# An antibody Fv against a loop-rich surface of methionine–tRNA ligase

A loop lysine, met by three antibody aspartates in the starting model, was the most distinctive residue of this site on methionine–tRNA ligase from the TACK group of archaea. Nothing was assayed: all structures and all effects on binding were computed predictions.

Target sequence: MSLLDFGDFAKLDIRVGLIVKAERVPGAKKLLHLEIDFGGDVKSCVAGLAEYYSHEELLNKMVAAVMNLKPRKMFGFESQVMLLAAIDRQDPSKVSLLIPDRPVQAGSKVT

Starting Fv: VH: QITLKESGPTLVKPTQTLTLTCTFSGFSLSFDRGPYSWIRQPPGKALEWLASIDYYDEKFYNPSLKSRLTVTKDTSKNQVVLTMTNMDPVDTATYYCARDILSGFDYWGQGTLVTVSS VL: DIQMTQSPSSLSTSVGDRVTITCRASQDIFHMRAWYQQKPGKAPKLLIYDAFILASGVASRFSGSGSGTDFTFTISSLQPEDVATYFCQQDIGYPDTFGQGTKLEIK

Here is the predicted structure of the unmutated complex.
């Protein structure tokens, strides 16, 4: 396992945002299309979360996302950000989104 | 320990309806989100996905078989049930239930061979 | 439907050899793909999911690689217990689709 310099970690732009739209992606098994507000700057996300979260359940949820990955197009939707989630060590079917413990404003940076 | 077990008839006549039950142990359908899937394998052939159901009871069917398939879930019995109408000899296969995670089916039942013949 | 084309259909090789099986999807499936081992009379066993991740209890000699539409399953050093049929699967869209399988035998 190689260790990273702090400067490498500092290259990530991770923020919290509010999910303002969530829908299943037509024709895809596990993909949801999300729109996430990062403080007046709305970004789209395509995430493989449909098995773990309903699109209704995600609406108005605060989530952590990586902001500076290269965008991808999936099933006709652009994915501009990537949500952060934990996968249970013992049961990989248990997936949990990372969320702020206490209220913070949309767009707040994660360090 | 998570286990899945298929149960139902092993011999069915053409035109009859097949009903298969998958019973889950080691987790609860009330908490595990699925999807829970039925997959078959004709002898010597590839796996063919049939149907899936999730914890919101949203159902997905193989388009080529959709008119013949019904999948239901009974959380109180921890069971998922497949019904397939108008059986034909070409439907002879081993039928599996399985649980799908991130990008793969992590748990499978042992399978049940269903033979369709006169 | 997303078609999965797997090759070869069969393979005979020696204990200790490196084994390579390939799969091609008819469209980009990103990392939403898996590999299974199936022994006669048994259900498939998940070996690799999410493109690269070994399932619990799977030996480190198994690996997955590749991207987009072309991807490869590798056994770094074939063992006697690896005699089985191997399948690829795309897990991105309905209907789920599988490769036709590769029957692996030892000379």
């Amino acid at each position: 396992m190689s260790l990273l310099d702090f400067g490498d970690f500092a290259k990530l732009d991770i923020r919290v945002g509010l999910i303002v739209k969530a829908e299943r992606v037509p024709g895809a098994k596990k993909l949801l299309h999300l729109e996430i507000d990062f403080g007046g700057d709305v970004k789209s996300c395509v995430a493989g979360l449909a098995e773990y979260y309903s699109h209704e359940e995600l609406l108005n949820k605060m989530v952590a996302a990586v902001m500076n990955l290269k965008p991808r197009k999936m099933f006709g939707f652009e994915s501009q950000v990537m949500l952060l989630a934990a996968i249970d060590r013992q049961d990989p079917s248990k997936v949990s989104l990372l969320i702020p413990d206490r209220p913070v404003q949309a767009g707040s940076k994660v360090t | 320990q998570i286990t899945l077990k298929e149960s139902g008839p092993t011999l069915v006549k053409p035109t009859q309806t097949l009903t298969l039950t998958c019973t889950f142990s080691g987790f609860s359908l009330s908490f595990d989100r699925g999807p829970y899937s039925w997959i078959r394998q004709p002898p010597g052939k590839a796996l063919e996905w049939l149907a899936s159901i999730d914890y919101y009871d949203e159902k997905f069917y193989n388009p080529s078989l959709k008119s013949r398939l019904t999948v239901t879930k009974d959380t109180s019995k921890n069971q998922v049930v497949l019904t397939m109408t108008n059986m034909d000899p070409v439907d002879t296969a081993t039928y599996y239930c399985a649980r799908d995670i991130l990008s793969g089916f992590d748990y499978w039942g042992q399978g049940t061979l269903v033979t369709v013949s006169s | 439907d997303i078609q999965m084309t797997q090759s070869p259909s069969s393979l005979s090789t020696s204990v200790g050899d490196r084994v390579t099986i390939t799969c091609r999807a008819s469209q980009d499936i990103f990392h939403m793909r898996a590999w299974y081992q199936q022994k006669p009379g048994k259900a498939p066993k998940l070996l690799i999911y999410d493109a690269f991740i070994l399932a619990s209890g799977v030996a480190s000699r198994f690996s997955g690689s590749g991207s987009g539409t072309d991807f490869t399953f590798t056994i770094s050093s074939l063992q006697p217990e690896d005699v089985a049929t191997y399948f690829c699967q795309q897990d991105i869209g309905y209907p789920d689709t599988f490769g036709q399988g590769t029957k692996l035998e030892i000379k």

Residues were numbered sequentially along each chain, not by an antibody convention. Initially, that lysine, target Lys29, formed salt bridges with heavy-chain Asp100 and light-chain Asp91 and Asp96. Light-chain Phe30, Met32 and Ile92 covered a hydrophobic patch of target Leu31, Met74 and Phe75, while the heavy chain reached target Arg24, Tyr52 and Ser93. Each design was built on, and compared with, the best sequence so far, termed the parent sequence.

## The lysine loop and its neighbours

The design combining heavy-chain F60Y and light-chain I92F was predicted to be a worse binder than the parent sequence. Light-chain Ile92 had rested against target Leu31 and Phe75 and shared a backbone hydrogen bond with Lys29, whereas heavy-chain Phe60 had only grazed target Arg24. The variant could not be placed reliably on the target. A phenyl ring may have crowded the hydrophobic patch, but neither replacement could be blamed individually.

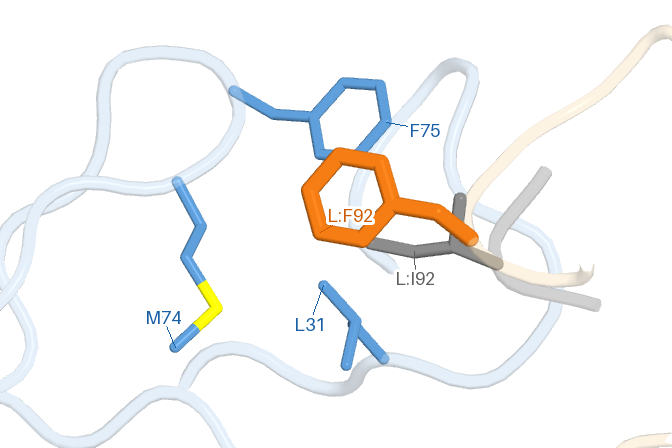
Light-chain I92F beside target Leu31, Met74 and Phe75, with the old side chain gray, the new one orange and target residues blue. Throughout, dashed lines are the polar contacts of just the one model drawn; only those that persist from model to model count as bonds in the text.

With light-chain Y94D, binding was expected to increase, and the replacement was carried forward. The tyrosine had simply leaned on target Lys29. Aspartate formed a salt bridge with it, fitted against target Gly27, Ala28 and Lys29, and hydrogen-bonded to their backbone. A short carboxylate probably suited a loop offering both positive charge and backbone amides. Heavy-chain Trp49 and Phe60 also closed against target Lys29, although heavy-chain Asp100 lost its bridges to target Lys29 and Lys30.

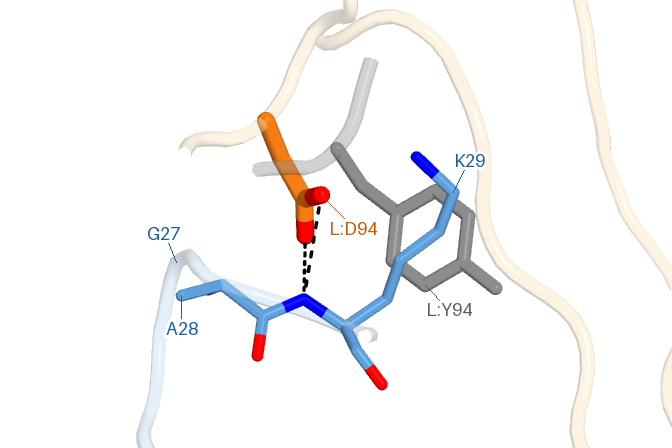
Light-chain Y94D with target Gly27, Ala28 and Lys29.

## Around target Pro92, Arg24 and Ser54

The modelled interface of light-chain Y49W was about as favorable as that of the parent sequence, which was retained. This framework tyrosine had touched target Pro92, and the larger indole reached Ile87 as well. The extra hydrophobic contact brought no evident benefit.

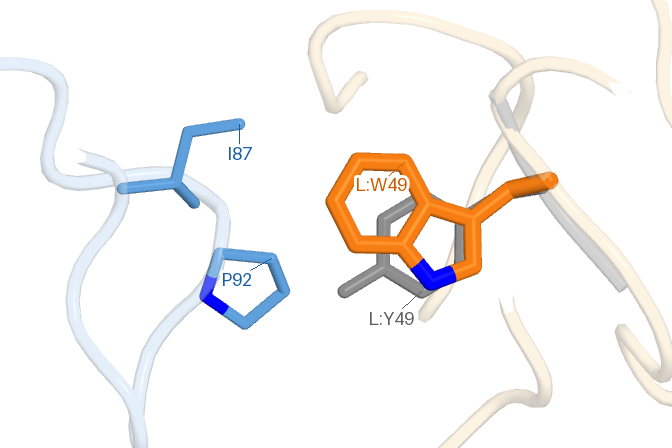
Light-chain Y49W with target Ile87 and Pro92.

Introduced into CDR-H3, heavy-chain I101T was a large setback for predicted binding. Isoleucine had lain against target Pro92 and Ser93, its backbone hydrogen-bonded to target Lys30, but with threonine no dependable binding geometry emerged. Because threonine keeps the branching while being smaller and polar, loss of hydrophobic packing was a plausible cause.

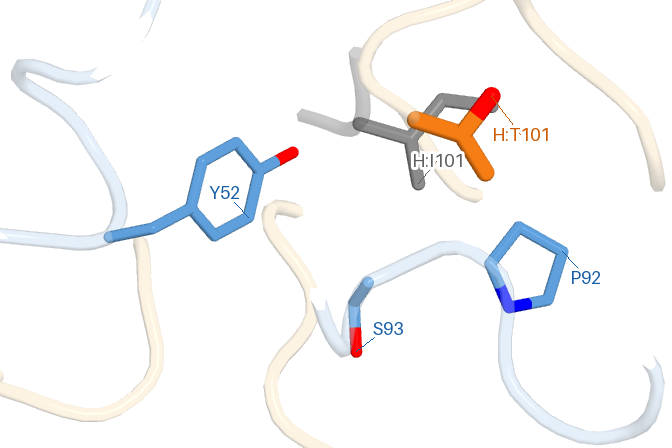
Heavy-chain I101T with target Tyr52, Pro92 and Ser93.

Following heavy-chain D54G and F60H, both in CDR-H2, the target was expected to be bound less well than by the parent sequence. Glycine removed the salt bridge to target Arg24. Histidine still touched target Lys29, but light-chain Asp94 lost its salt bridge, hydrogen bond and packing with that lysine. Either disruption could have mattered, and the replacements were not separated.

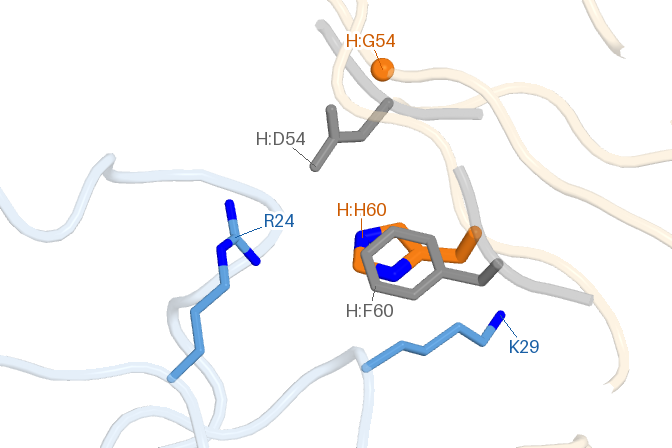
Heavy-chain D54G and F60H with target Arg24 and Lys29.

Predicted affinity went down with heavy-chain Y56E. The tyrosine had covered target Ser54 and hydrogen-bonded to its backbone and to target Glu57. Glutamate gave up these contacts and sat near target Glu56, suggesting repulsion from an already acidic stretch. Some light-chain contacts with target Ala28, Lys29 and Phe75 also disappeared.

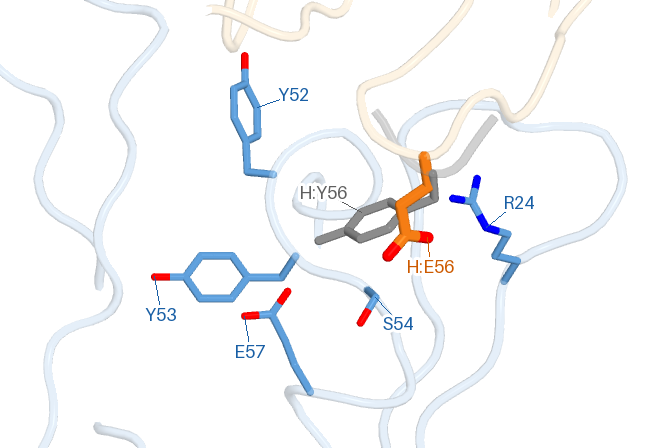
Heavy-chain Y56E with target Tyr52, Tyr53, Ser54 and Glu57.

The heavy-chain I101L design was modelled as a worse binder than the parent sequence. Leucine preserved the backbone hydrogen bond to target Lys30 and the contact with Pro92, but no longer reached Ser93. Together with the threonine result, this suggested that the position depended on the shape of isoleucine as well as its hydrophobicity.

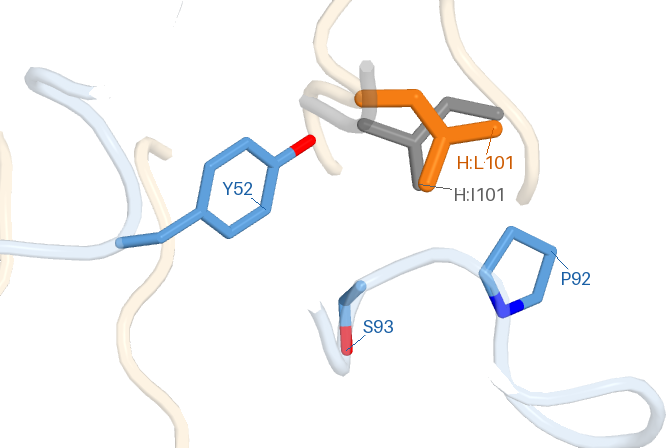
Heavy-chain I101L with target Tyr52, Pro92 and Ser93.

Once heavy-chain L102R was introduced, binding was expected to increase, and this design became the parent sequence. Like leucine, arginine lay against target Tyr52 and Ile87 and hydrogen-bonded to Tyr52 through its backbone, its long aliphatic stem presumably standing in for the old side chain. It formed no salt bridge, so its own contacts did not explain the gain. The benefit may have been indirect, since heavy-chain Asp100 recovered its bridge to target Lys30 and light-chain Met32 its contact with target Leu31.

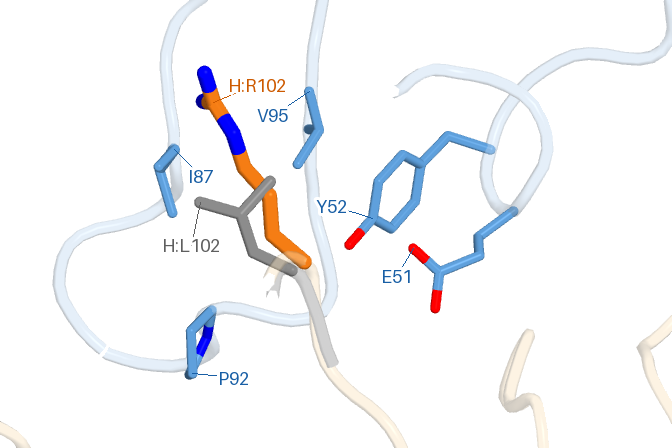
Heavy-chain L102R with target Glu51, Tyr52, Ile87 and Pro92.

## Around target Asp91, Ile87 and Glu51

The interface of heavy-chain R99E was predicted to be far worse than that of the parent sequence. This CDR-H3 arginine had formed a salt bridge with target Asp91, and the variant yielded no trustworthy arrangement of the complex. Reversing the charge probably set two carboxylates against each other.

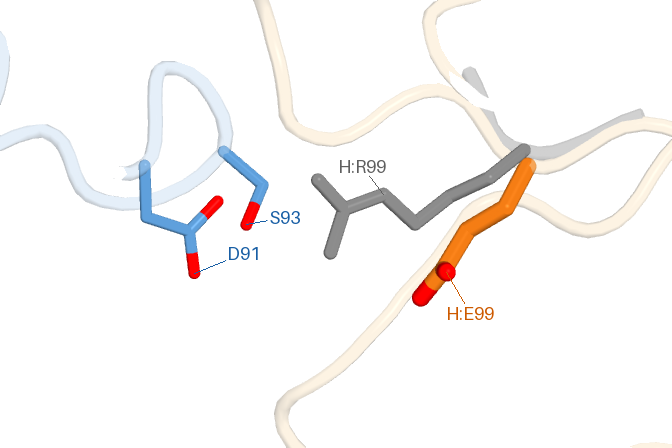
Heavy-chain R99E, laid onto the earlier design's pose, with target Asp91 and Ser93.

Placed in CDR-H1, heavy-chain R33W was a setback for computed binding. Arginine had hydrogen-bonded to the backbone of target Tyr52, whereas tryptophan made no lasting contact. The rigid indole apparently could not substitute for a long, flexible hydrogen-bond donor.

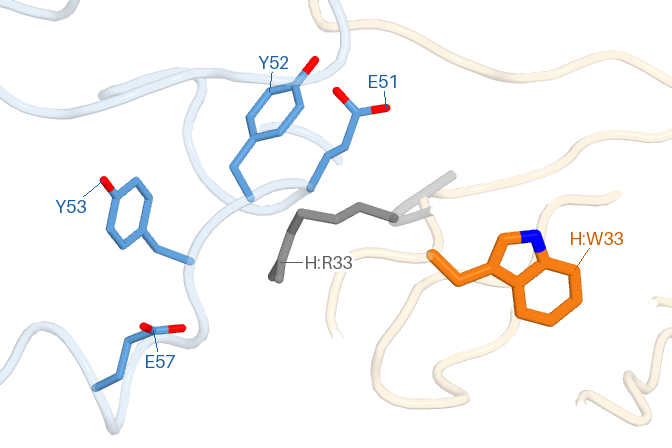
Heavy-chain R33W with target Glu51, Tyr52, Tyr53 and Glu57.

After light-chain D50Y, the target was predicted to be bound far less well. This CDR-L2 aspartate had only brushed target Ile87, and tyrosine found no stable partner, while light-chain Met32 lost its contact with target Leu31. The bulky ring may have disturbed neighbouring loops, but the contacts did not account for so large an effect.

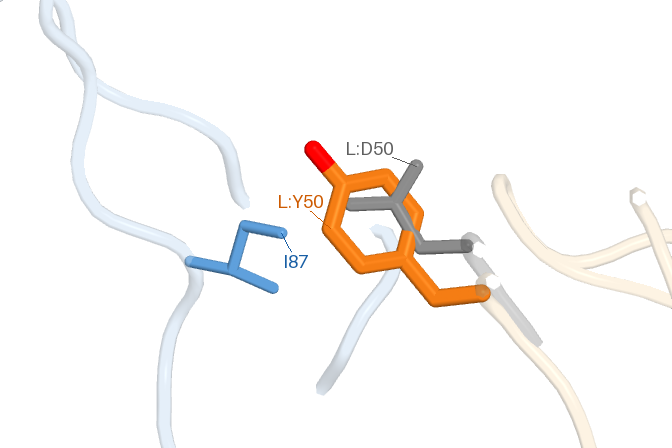
Light-chain D50Y with target Ile87.

Predicted affinity stayed about level with heavy-chain P35I, which was not adopted. Proline had touched target Glu51, and isoleucine reached Lys30 too. Other heavy-chain contacts formed with target Arg24, Lys29 and Pro92, but heavy-chain Arg99 lost its bridge to target Asp91, and heavy-chain Ile101 its hydrogen bond to target Lys30. The gains and losses may have cancelled.

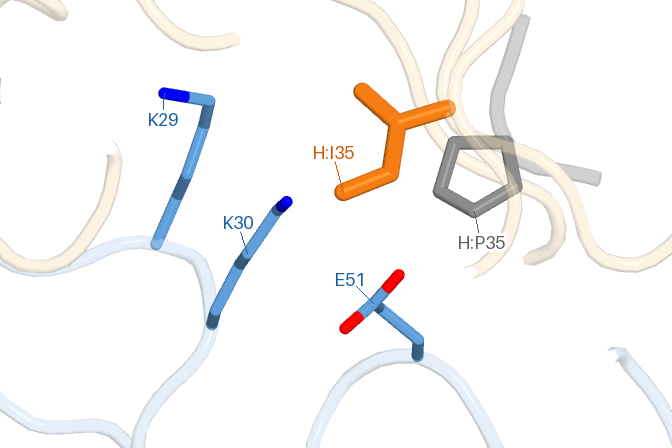
Heavy-chain P35I with target Lys29, Lys30 and Glu51.

The heavy-chain R99K design was computed to be a far worse binder than the parent sequence. Lysine kept the charge but not the bridge to target Asp91, and the backbone hydrogen bonds from heavy-chain Ile101 and Arg102 to target Lys30 and Tyr52 also vanished. Since P35I had shed the same bridge without penalty, arginine may have had a wider role, perhaps shaping CDR-H3 through its guanidinium group.

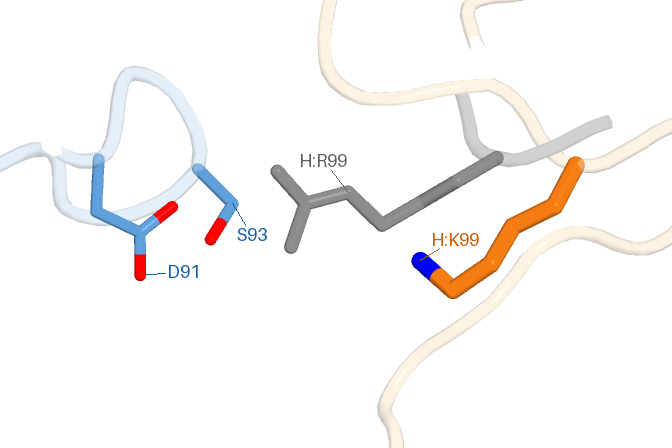
Heavy-chain R99K with target Asp91 and Ser93.

## The acidic stretch and the hydrophobic patch

With heavy-chain Y56R and light-chain G93T together, binding was expected to stay about level, and neither was kept. Arginine remained against target Ser54 and exchanged the tyrosine's hydrogen bonds for a salt bridge to target Glu56. Threonine settled against target Phe75, which glycine had scarcely reached. Elsewhere, heavy-chain Glu58 gained a bridge to target Arg24, while light-chain Asp94 lost a hydrogen bond to target Ala28, consistent with a roughly even trade.

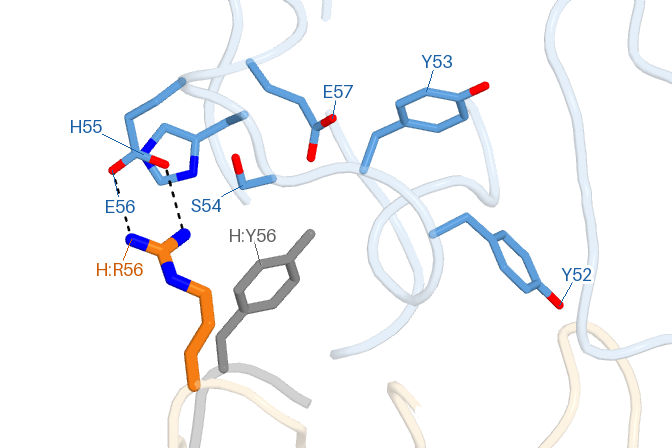
Heavy-chain Y56R with target Tyr52, Ser54, Glu56 and Glu57.

The interface with heavy-chain G34M and P35I was predicted to be better than that of the parent sequence, and both replacements were carried forward. Methionine reached target Ser93 from a position that had made no persistent contact, and isoleucine again added target Lys30 to the contact with Glu51. Heavy-chain Tyr56 engaged target Tyr52, and heavy-chain Ser52 met target Lys29. In exchange, heavy-chain Arg99 lost its salt bridge, Ile101 its backbone hydrogen bond and Arg102 its packing against target Tyr52. As P35I alone had been neutral, methionine appeared to make the difference, though it may have needed the isoleucine beside it.

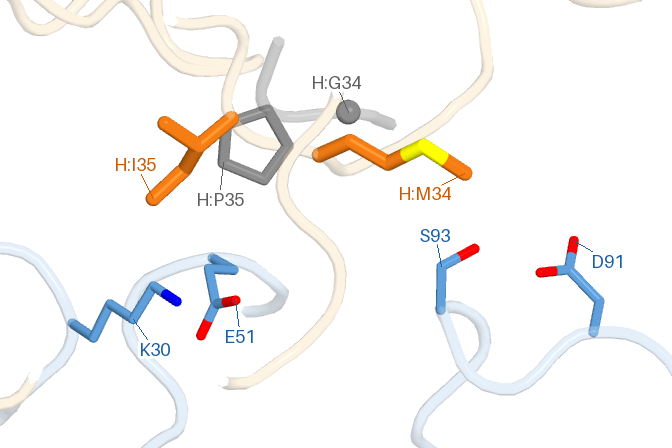
Heavy-chain G34M and P35I with target Lys30, Glu51, Asp91 and Ser93.

Introduced by itself, light-chain G93T was a neutral change for predicted binding and was not retained. Threonine again turned a glancing contact with target Phe75 into packing. Heavy-chain Tyr56, however, lost contacts with target Tyr52 and Tyr53, and heavy-chain Ile101 with target Ser93, possibly offsetting any gain.

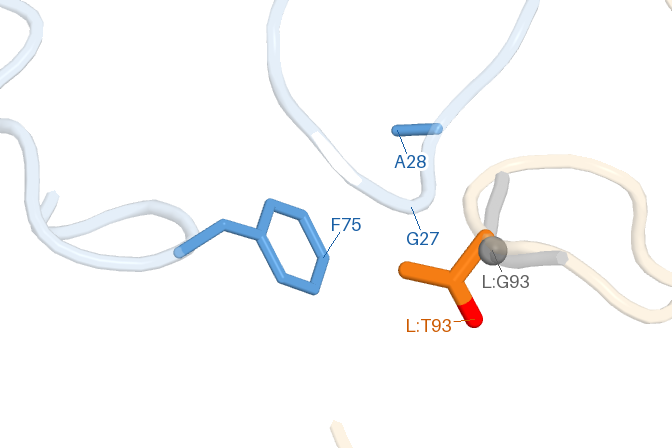
Light-chain G93T with target Gly27, Ala28 and Phe75.

Following light-chain M32F, the target was expected to be bound about as well as by the parent sequence, which remained in place. This CDR-L1 methionine had touched target Lys30 and Leu31, and phenylalanine kept only Leu31. Either hydrophobic side chain seemed adequate there.

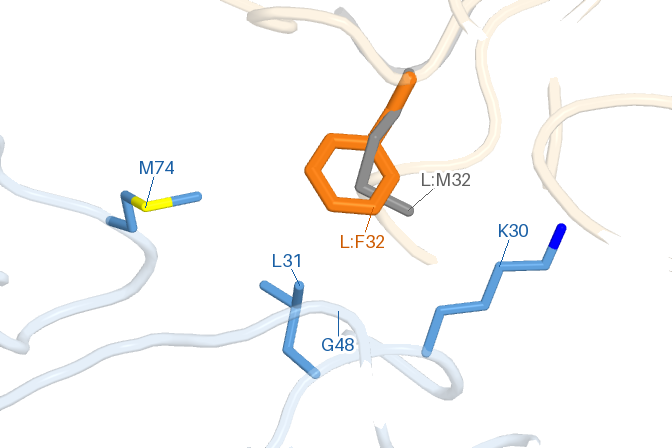
Light-chain M32F with target Lys30, Leu31, Gly48 and Met74.

## The interface as a whole

The best design carried light-chain Y94D and heavy-chain G34M, P35I and L102R. It was predicted to bind far better than the starting Fv, with moderate confidence in the modelled interface.

Final Fv: VH: QITLKESGPTLVKPTQTLTLTCTFSGFSLSFDRMIYSWIRQPPGKALEWLASIDYYDEKFYNPSLKSRLTVTKDTSKNQVVLTMTNMDPVDTATYYCARDIRSGFDYWGQGTLVTVSS VL: DIQMTQSPSSLSTSVGDRVTITCRASQDIFHMRAWYQQKPGKAPKLLIYDAFILASGVASRFSGSGSGTDFTFTISSLQPEDVATYFCQQDIGDPDTFGQGTKLEIK

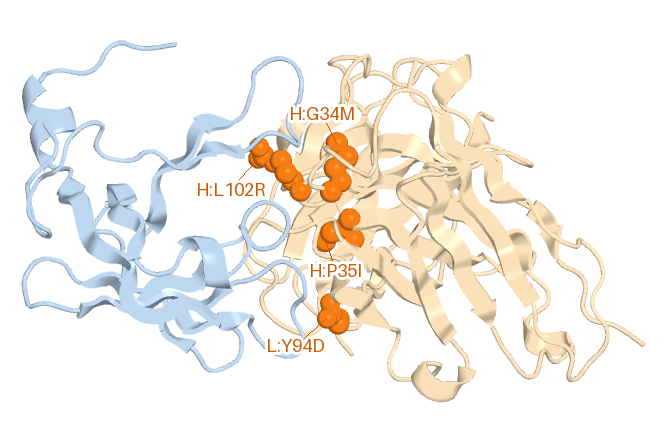
The whole final complex, with the target pale blue, the binder pale orange and side chains that differ from the start as orange spheres.

The predictions favored a binder that surrounded target Lys29 and Lys30 with carboxylates, supplied by light-chain Asp91, Asp94 and Asp96 and heavy-chain Asp100, with Asp94 also gripping the loop's backbone. Hydrophobic side chains flanked this centre: light-chain Phe30, Met32 and Ile92 over target Leu31, Met74 and Phe75, and heavy-chain Ile101 over target Pro92 and Ser93. In the heavy chain, they also favored methionine and isoleucine together at 34 and 35, and arginine at 33, 99 and 102, even though Arg99 had no steady target contact in the final model. Tyrosine suited heavy-chain position 56, where arginine was tolerated in a paired design.

The predictions argued against acids at heavy-chain 56 or 99, near the target's own carboxylates, and against bulky aromatics at heavy-chain 33 or light-chain 50. Even the conservative heavy-chain replacements R99K and I101L were disfavored, while the case for keeping heavy-chain Asp54 and light-chain Ile92 rested only on paired replacements. Extra packing from light-chain 49 or 93 brought no predicted advantage.